# Substitutions in a minibinder against a protein adenylyltransferase

The site on this protein adenylyltransferase poses a mixed chemical problem. Acidic and basic side chains lie among aromatic and aliphatic ones, so a binder must cover nonpolar surface without leaving charged groups stranded. The binder here is a helical protein of 87 residues.

Target sequence: MKKQQIKTGWPKGNIVITKEEILKTLAKDKPELQKQFKVSKIALFGSYARGDQQAGSDVDILVEVDPSIGLDFVTLAERIERLLGVSVDLVSSRAVKPRAMKFIQPELIYV

Starting binder sequence: SEESEEFKKEMKAMAREALEILDKLLDDPELSRRDRTRVITLIARLYNVLDAIEELDEDDDDDTAQRLIITKQMEDIYRRLKRIESQ

The two are predicted to dock like this:
């Protein structure tokens, strides 16, 4: 279908962080996160893992961390938010009950 | 200190209230996949906050920074819970 030529309307598609960019960035920084925060596993889940994210969607990240992390968990979440440049919802795998894990387990993508 | 004990009691009560609401939401068959993810993450965050509350040293009079962090986490959790309920 031919469309009239629109003079410099701005094209569609603002740059939005992608699943691939999230996974690449987390994988690159994982050794530092392991060293500083004792993170053993990191996984993406939620809308970004499924591919149905919307503008403003949080990036949902599951981590396995030593229980002694305590309030440093908040610092870890803030570090990952700075790393990705997007709002992050960080959860510890220990805090996800088995019933809830059934819902997210099929969509987990480990880095 | 008495302030630490009162803080722990108050924050535990707030956390239990939020968990009750979120547990009901998680059982709602009309809950969207997106909102289910949000409910699951808030429940997990509440358990992490409860752990942090239990780790507060009642004999340490200098726990103001820890209490502030816990308070801000609870405020953020309640803000997000209200967004889910308003939909």
């Amino acid at each position: 279908m031919k469309k009239q030529q629109i003079k410099t309307g701005w094209p569609k598609g603002n740059i939005v962080i992608t699943k691939e960019e999230i996974l690449k960035t987390l994988a690159k920084d994982k050794p530092e996160l392991q060293k500083q925060f004792k993170v053993s596993k990191i996984a993406l889940f939620g809308s970004y893992a499924r591919g149905d994210q919307q503008a403003g969607s949080d990036v949902d990240i599951l981590v396995e961390v030593d229980p002694s992390i305590g309030l440093d968990f908040v610092t870890l979440a803030e570090r990952i938010e700075r790393l990705l440049g997007v709002s992050v919802d960080l959860v510890s795998s220990r805090a996800v009950k088995p019933r809830a894990m059934k819902f997210i387990q099929p969509e987990l993508i480990y880095v | 200190s008495e302030e630490s004990e009162e803080f722990k009691k108050e924050m535990k009560a707030m956390a239990r209230e939020a968990l009750e609401i979120l547990d009901k939401l998680l059982d709602d068959p009309e809950l969207s996949r997106r909102d289910r993810t949000r409910v699951i993450t808030l429940i997990a965050r509440l358990y992490n906050v409860l752990d942090a509350i239990e780790e507060l040293d009642e004999d340490d009079d200098d726990d103001t920074a820890q209490r502030l962090i816990i308070t801000k986490q609870m405020e953020d959790i309640y803000r997000r819970l209200k967004r889910i309920e308003s939909q």

All structures and outcomes are computed, and no experiment supports these predictions of interface quality. Each mutant makes one substitution in the best design so far, initially the starting binder, and is judged against that design. Target residues are identified as such; all others belong to the binder.

## Y47L

Problem: What happens when leucine replaces Y47 in helix 2?

Solution: The mutant is inferior by the score and is dropped. Tyrosine lies against target K97, whereas leucine meets target A95 instead. Elsewhere, D51 gains a salt bridge to target R94 and R45 loses one to target D89. A broad ring may suit lysine's long hydrocarbon stem better than a short branched chain does.

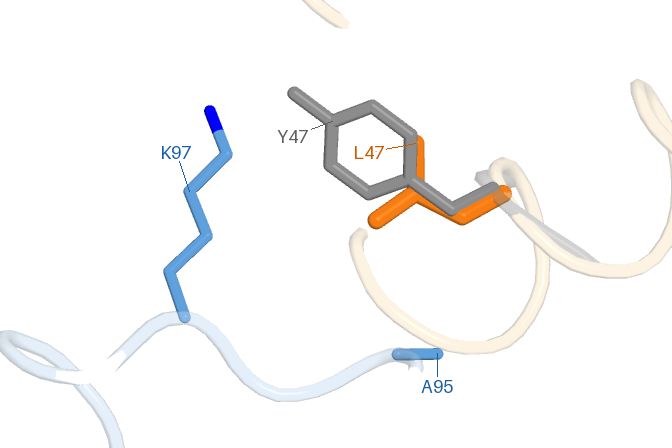
Y47L beside target A95 and K97, with the old side chain gray, the new one orange and target residues blue. The close-ups each come from a single predicted structure, whose polar contacts are dashed; some don't hold up in repeat predictions, and the text doesn't count them.

## R34A

Problem: How does trimming R34 in helix 2 to alanine affect the design?

Solution: The score is essentially unchanged, and R34 stays. Arginine hydrogen-bonds to the backbone of target D52 and rests against target Q54. Alanine keeps neither contact, and I69 also loses touch with target V74. These interactions apparently contribute little.

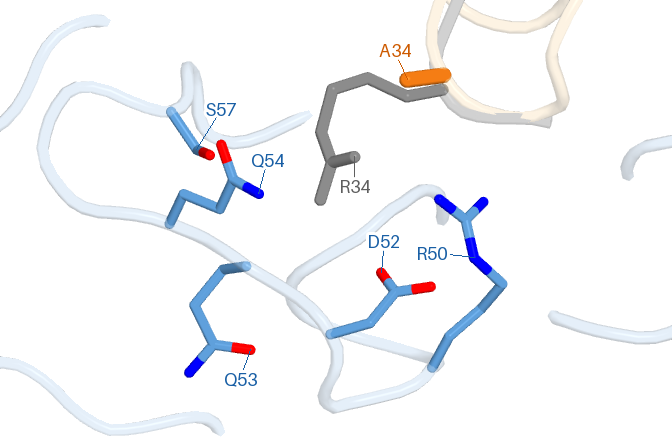
R34A with target R50, D52, Q53, Q54 and S57.

## R80M

Problem: How does methionine compare with R80 in helix 3?

Solution: By the score it is inferior, so arginine remains. R80 forms salt bridges with target D58 and D89, while methionine makes no lasting contact. Either losing the charge or placing a long nonpolar chain near acids could be responsible, and this mutant alone cannot distinguish them.

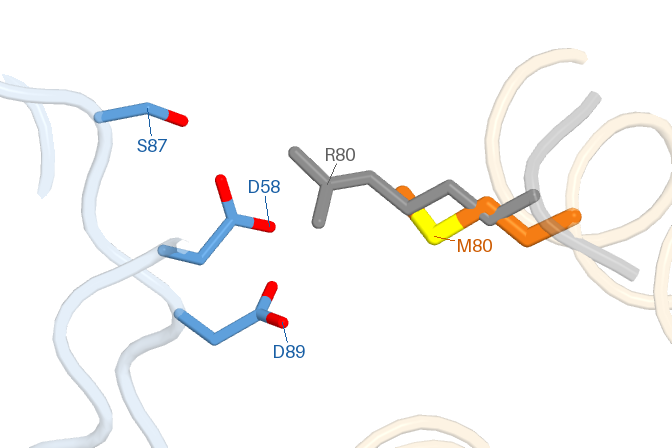
R80M with target D58, S87 and D89.

## I69T

Problem: What follows from putting threonine at I69 in helix 3?

Solution: The two designs are about level by the score, and isoleucine is retained. It touches target L71 and V74, while threonine reaches only L71. Both side chains branch at the beta carbon, so threonine may preserve enough of the shape despite its polar hydroxyl.

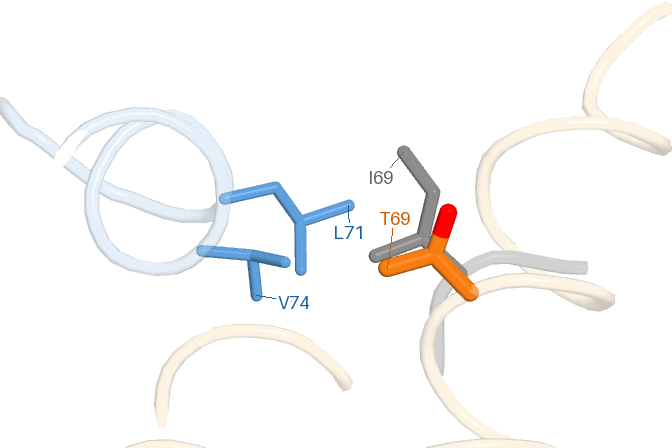
I69T with target L71 and V74.

## D27E

Problem: What is the effect of lengthening D27 in helix 1 to glutamate?

Solution: The result is inferior by the score and is set aside. Aspartate forms a salt bridge with target R99, but glutamate finds no stable partner. Since the charge is the same, the extra methylene probably misplaces the carboxylate.

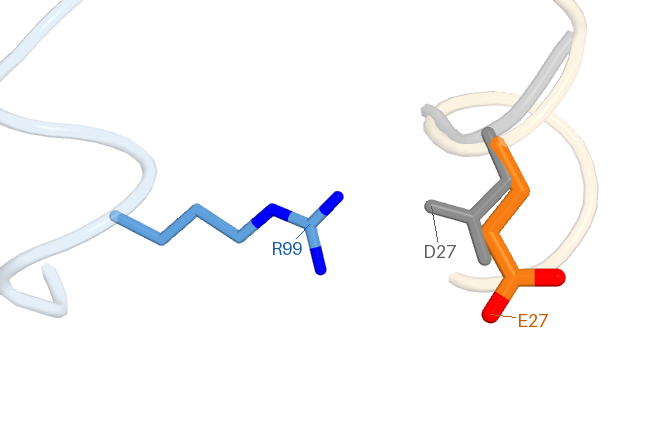
D27E with target R99.

## D27Q

Problem: How does glutamine fare at the same position?

Solution: This mutant is far inferior by the score, and D27 stays. The salt bridge to target R99 again disappears with nothing replacing it. Glutamate is similar in length but costs less, perhaps because its charge still attracts the arginine at a distance. Both reach and charge seem to matter.

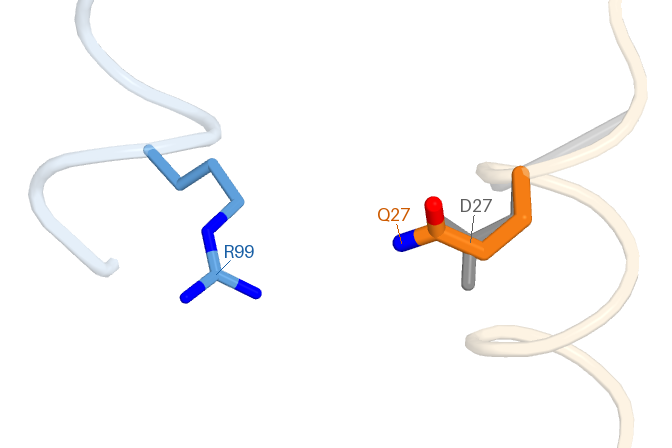
D27Q with target R99.

## R38G

Problem: What happens when R38 in helix 2 becomes glycine?

Solution: Glycine proves inferior by the score and is not adopted. Arginine only grazes target D58, and glycine loses even that, although L26 now meets target F103 and D51 pairs with target R94. The contacts do not readily explain the decline. Glycine may loosen the helix, or a positive charge near target acids may be useful.

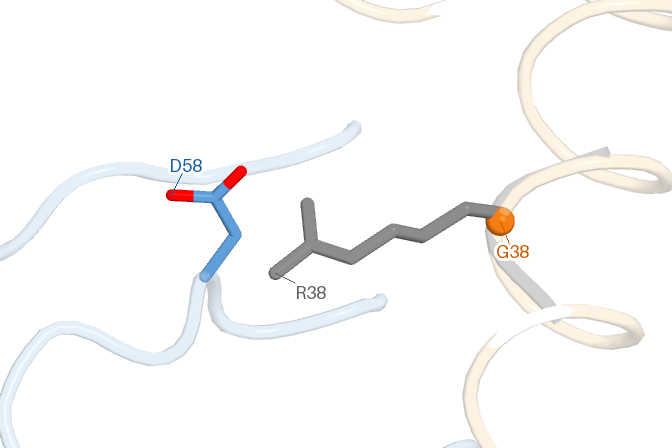
R38G with target D58.

## R80G

Problem: What does glycine do in place of R80 in helix 3?

Solution: It roughly ties by the score, leaving R80 in place. The salt bridges to target D58 and D89 vanish, while L26 gains contact with target F103. Those bridges therefore look dispensable, unless the new contact compensates. The penalty for R80M may arise from methionine itself more than from the missing charge.

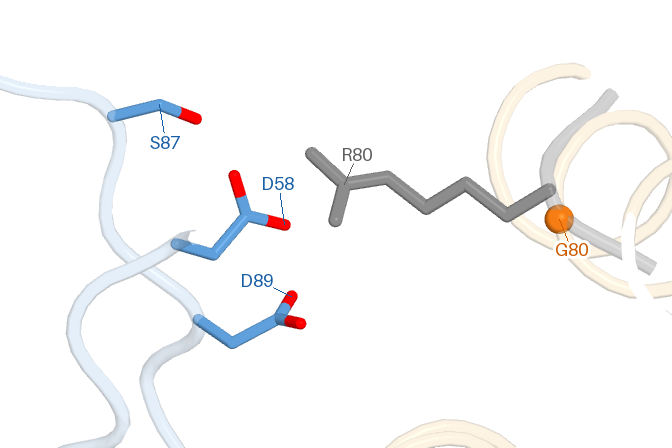
R80G with target D58, S87 and D89.

## L26F

Problem: How does the design respond to phenylalanine at L26 in helix 1?

Solution: The mutant is superior by the score and becomes the best design so far. Leucine merely brushes target R99, whereas phenylalanine nestles against target R99, A100 and F103. I40 gives up its own contact with target F103. The larger ring probably fills a nonpolar space between the arginine's stem and the target's aromatic ring.

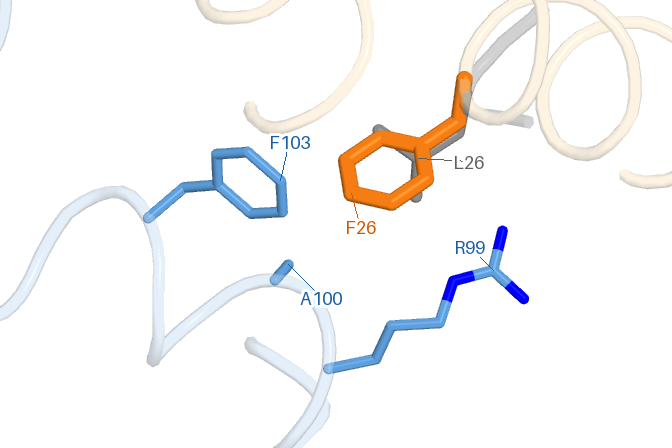
L26F with target R99, A100 and F103.

## R34K

Problem: With F26 in place, how does lysine compare with R34 in helix 2?

Solution: The score hardly moves, so arginine is kept. In this design R34 lies against target Q54 and hydrogen-bonds to it, while lysine only skims target R50 and Q54. Together with R34A, this suggests a tolerant position.

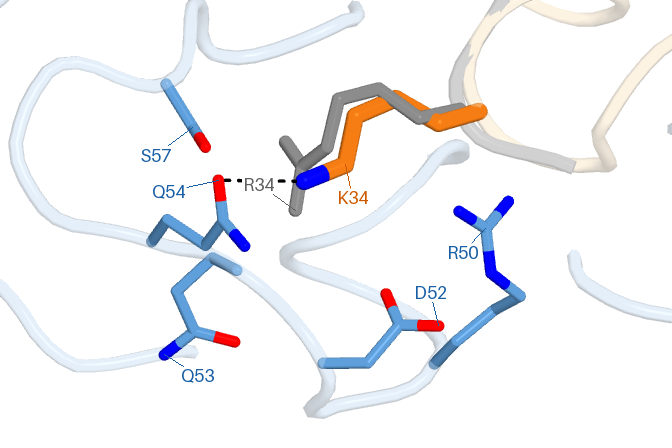
R34K with target R50, D52, Q53, Q54 and S57.

## F26Y

Problem: What comes of changing F26 in helix 1 to tyrosine?

Solution: Tyrosine is inferior by the score, and F26 remains. Of phenylalanine's partners, target R99, A100 and F103, only R99 is retained. R33 and I40 now touch target F103, and R38 loses the salt bridges it makes to target D60 and D89 in the F26 design. The added hydroxyl may be too bulky or too polar for this spot, displacing the ring.

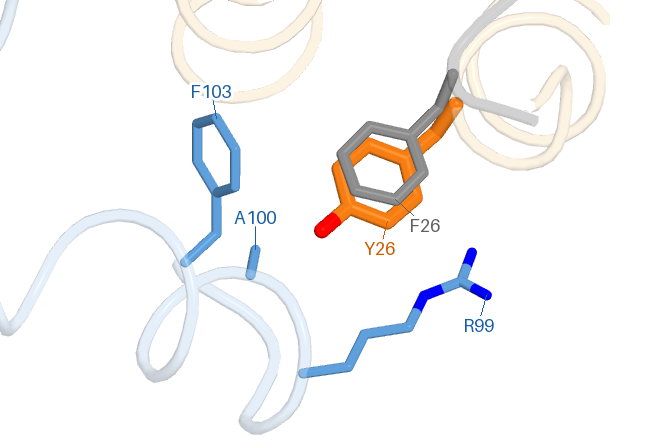
F26Y with target R99, A100 and F103.

## I69A

Problem: What results from shortening I69 in helix 3 to alanine?

Solution: An inferior design by the score results, and it is discarded. Isoleucine now touches target L71 and V74 only lightly, and alanine reaches neither. Threonine was tolerated before F26 was introduced, so some branched bulk may be needed, whether to cover the target or to support the binder's fold.

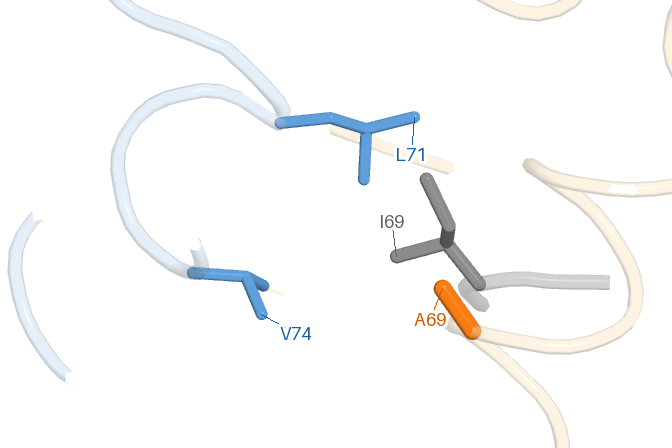
I69A with target L71 and V74.

## R36N

Problem: How does asparagine perform in place of R36 in helix 2?

Solution: By the score the mutant is inferior, so R36 stays. Both side chains touch target F103, which leaves the difference unexplained by contacts alone. Arginine can offer an aromatic ring a long stem and a cationic face, and it also favors helices more than asparagine does. Either property could contribute.

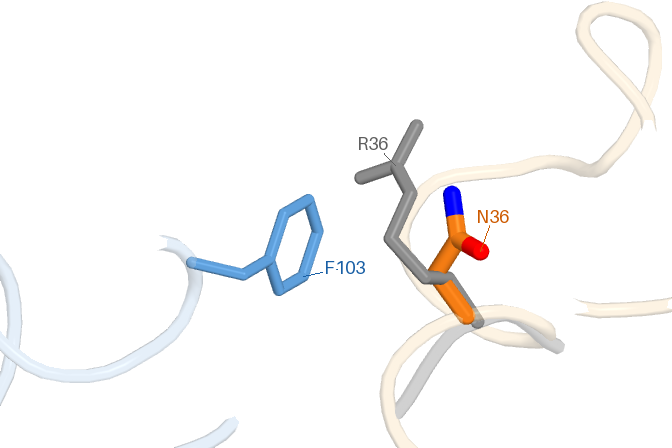
R36N with target F103.

## A52W

Problem: What happens when tryptophan replaces A52 in helix 2?

Solution: Superior by the score, this mutant is the new best design so far, carrying both F26 and W52. Alanine touches only target L71. Tryptophan spreads across target G70, L71, F73 and V74 and hydrogen-bonds to the backbone of G70, while A44 loses contact with target V91. The indole probably suits this patch because it combines a broad nonpolar face with an NH donor.

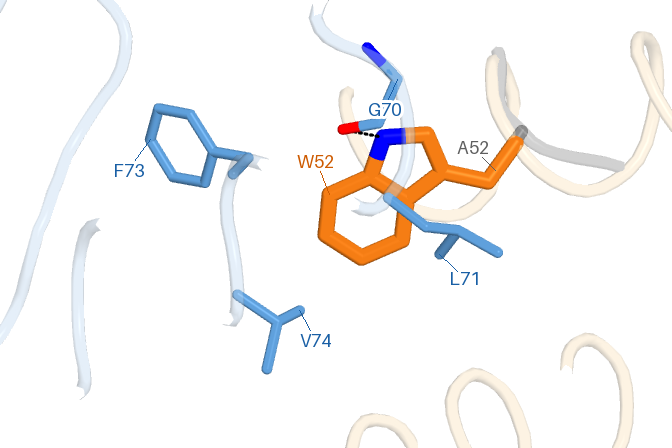
A52W with target G70, L71, F73 and V74.

## I53V

Problem: What is the effect of valine at I53 in helix 2?

Solution: The mutant is about even by the score, and I53 is retained. Neither side chain makes a sustained contact with the target. Removing one carbon away from the interface evidently matters little here.

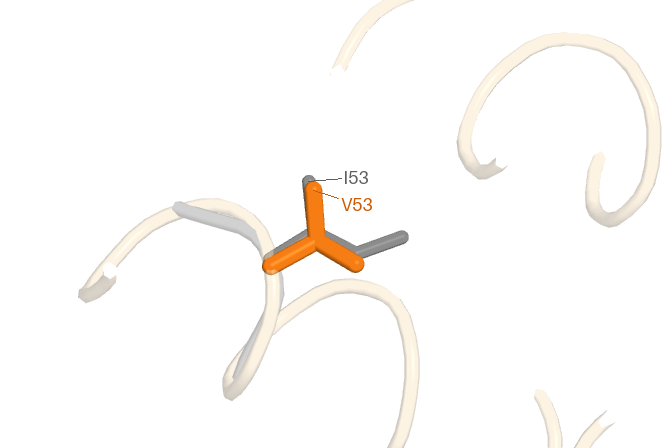
I53V, with no target residue near enough to be drawn.

## R45Q

Problem: How does the design fare with glutamine at R45 in helix 2?

Solution: The score shows no clear difference, and R45 stays. Its salt bridge to target D89 gives way to a hydrogen bond with the backbone of target L90. R34 gains a hydrogen bond to the backbone of target D52, while R38 loses its bridges to target D60 and D89, and T41 parts from target F45. The new hydrogen bonds may offset the losses, or these ion pairs may be worth little.

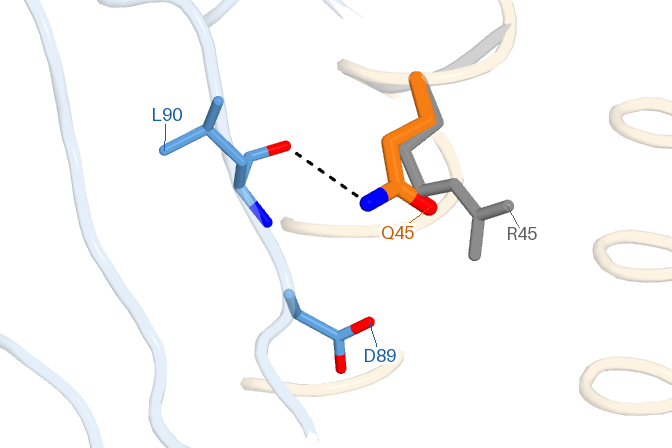
R45Q with target D89 and L90.

## T41P

Problem: What follows when proline replaces T41 in helix 2?

Solution: The design is inferior by the score, and the substitution is not kept. Threonine sits against target F45 and V91. Proline keeps both and adds target D89, while R38 loses its bridges to target D60 and D89. R45Q lost those bridges without penalty, so a likelier cause is that proline, lacking a backbone NH, distorts the main binding helix.

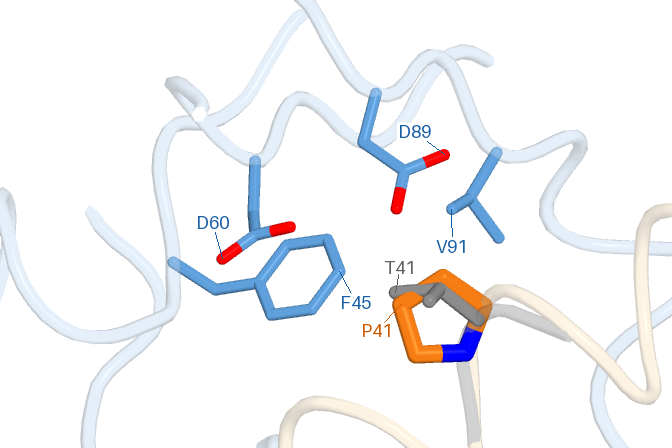
T41P with target F45, D60, D89 and V91.

## What this target wants from a binder

The best design overall combines L26F and A52W. It is far superior to the starting binder by the score, and its interface is predicted with confidence.

Final binder sequence: SEESEEFKKEMKAMAREALEILDKLFDDPELSRRDRTRVITLIARLYNVLDWIEELDEDDDDDTAQRLIITKQMEDIYRRLKRIESQ

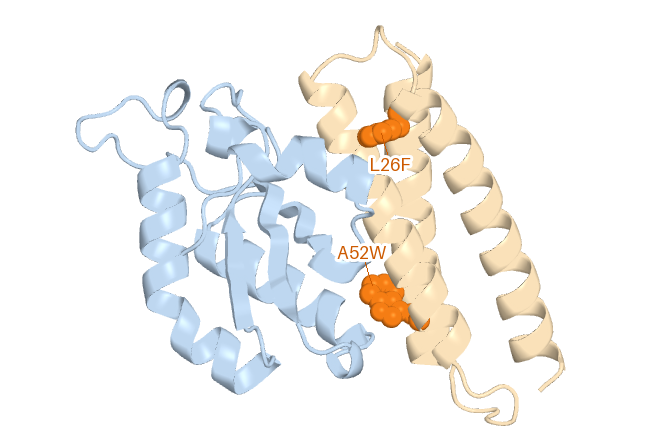
The final complex, with the target pale blue, the binder pale orange and the side chains that differ from the start as orange spheres.

The predictions favor aromatic side chains fitted to two nonpolar patches. Phenylalanine at position 26 covers target R99, A100 and F103, and tryptophan at 52 covers target G70, L71, F73 and V74 while bonding to the backbone. Between them, helix 2 carries much of the modelled interface, with T37 and T41 against target F45. Tyrosine is preferred at 47 beside target K97, as are arginine at 36 beside target F103 and a branched side chain at 69 in helix 3.

Among the charges, the clearest preference is for aspartate at 27, paired with target R99. Other polar contacts appear more negotiable: position 34 accepts alanine or lysine, 45 accepts glutamine, and 80 accepts glycine, though not methionine.

The predictions argue against lengthening D27, especially with loss of its charge, against a hydroxyl on the ring at 26, and against shrinking R36, Y47 or I69 to asparagine, leucine or alanine, respectively. They also disfavor glycine at 38 and proline at 41, both of which may weaken the helix that presents so many side chains to the target.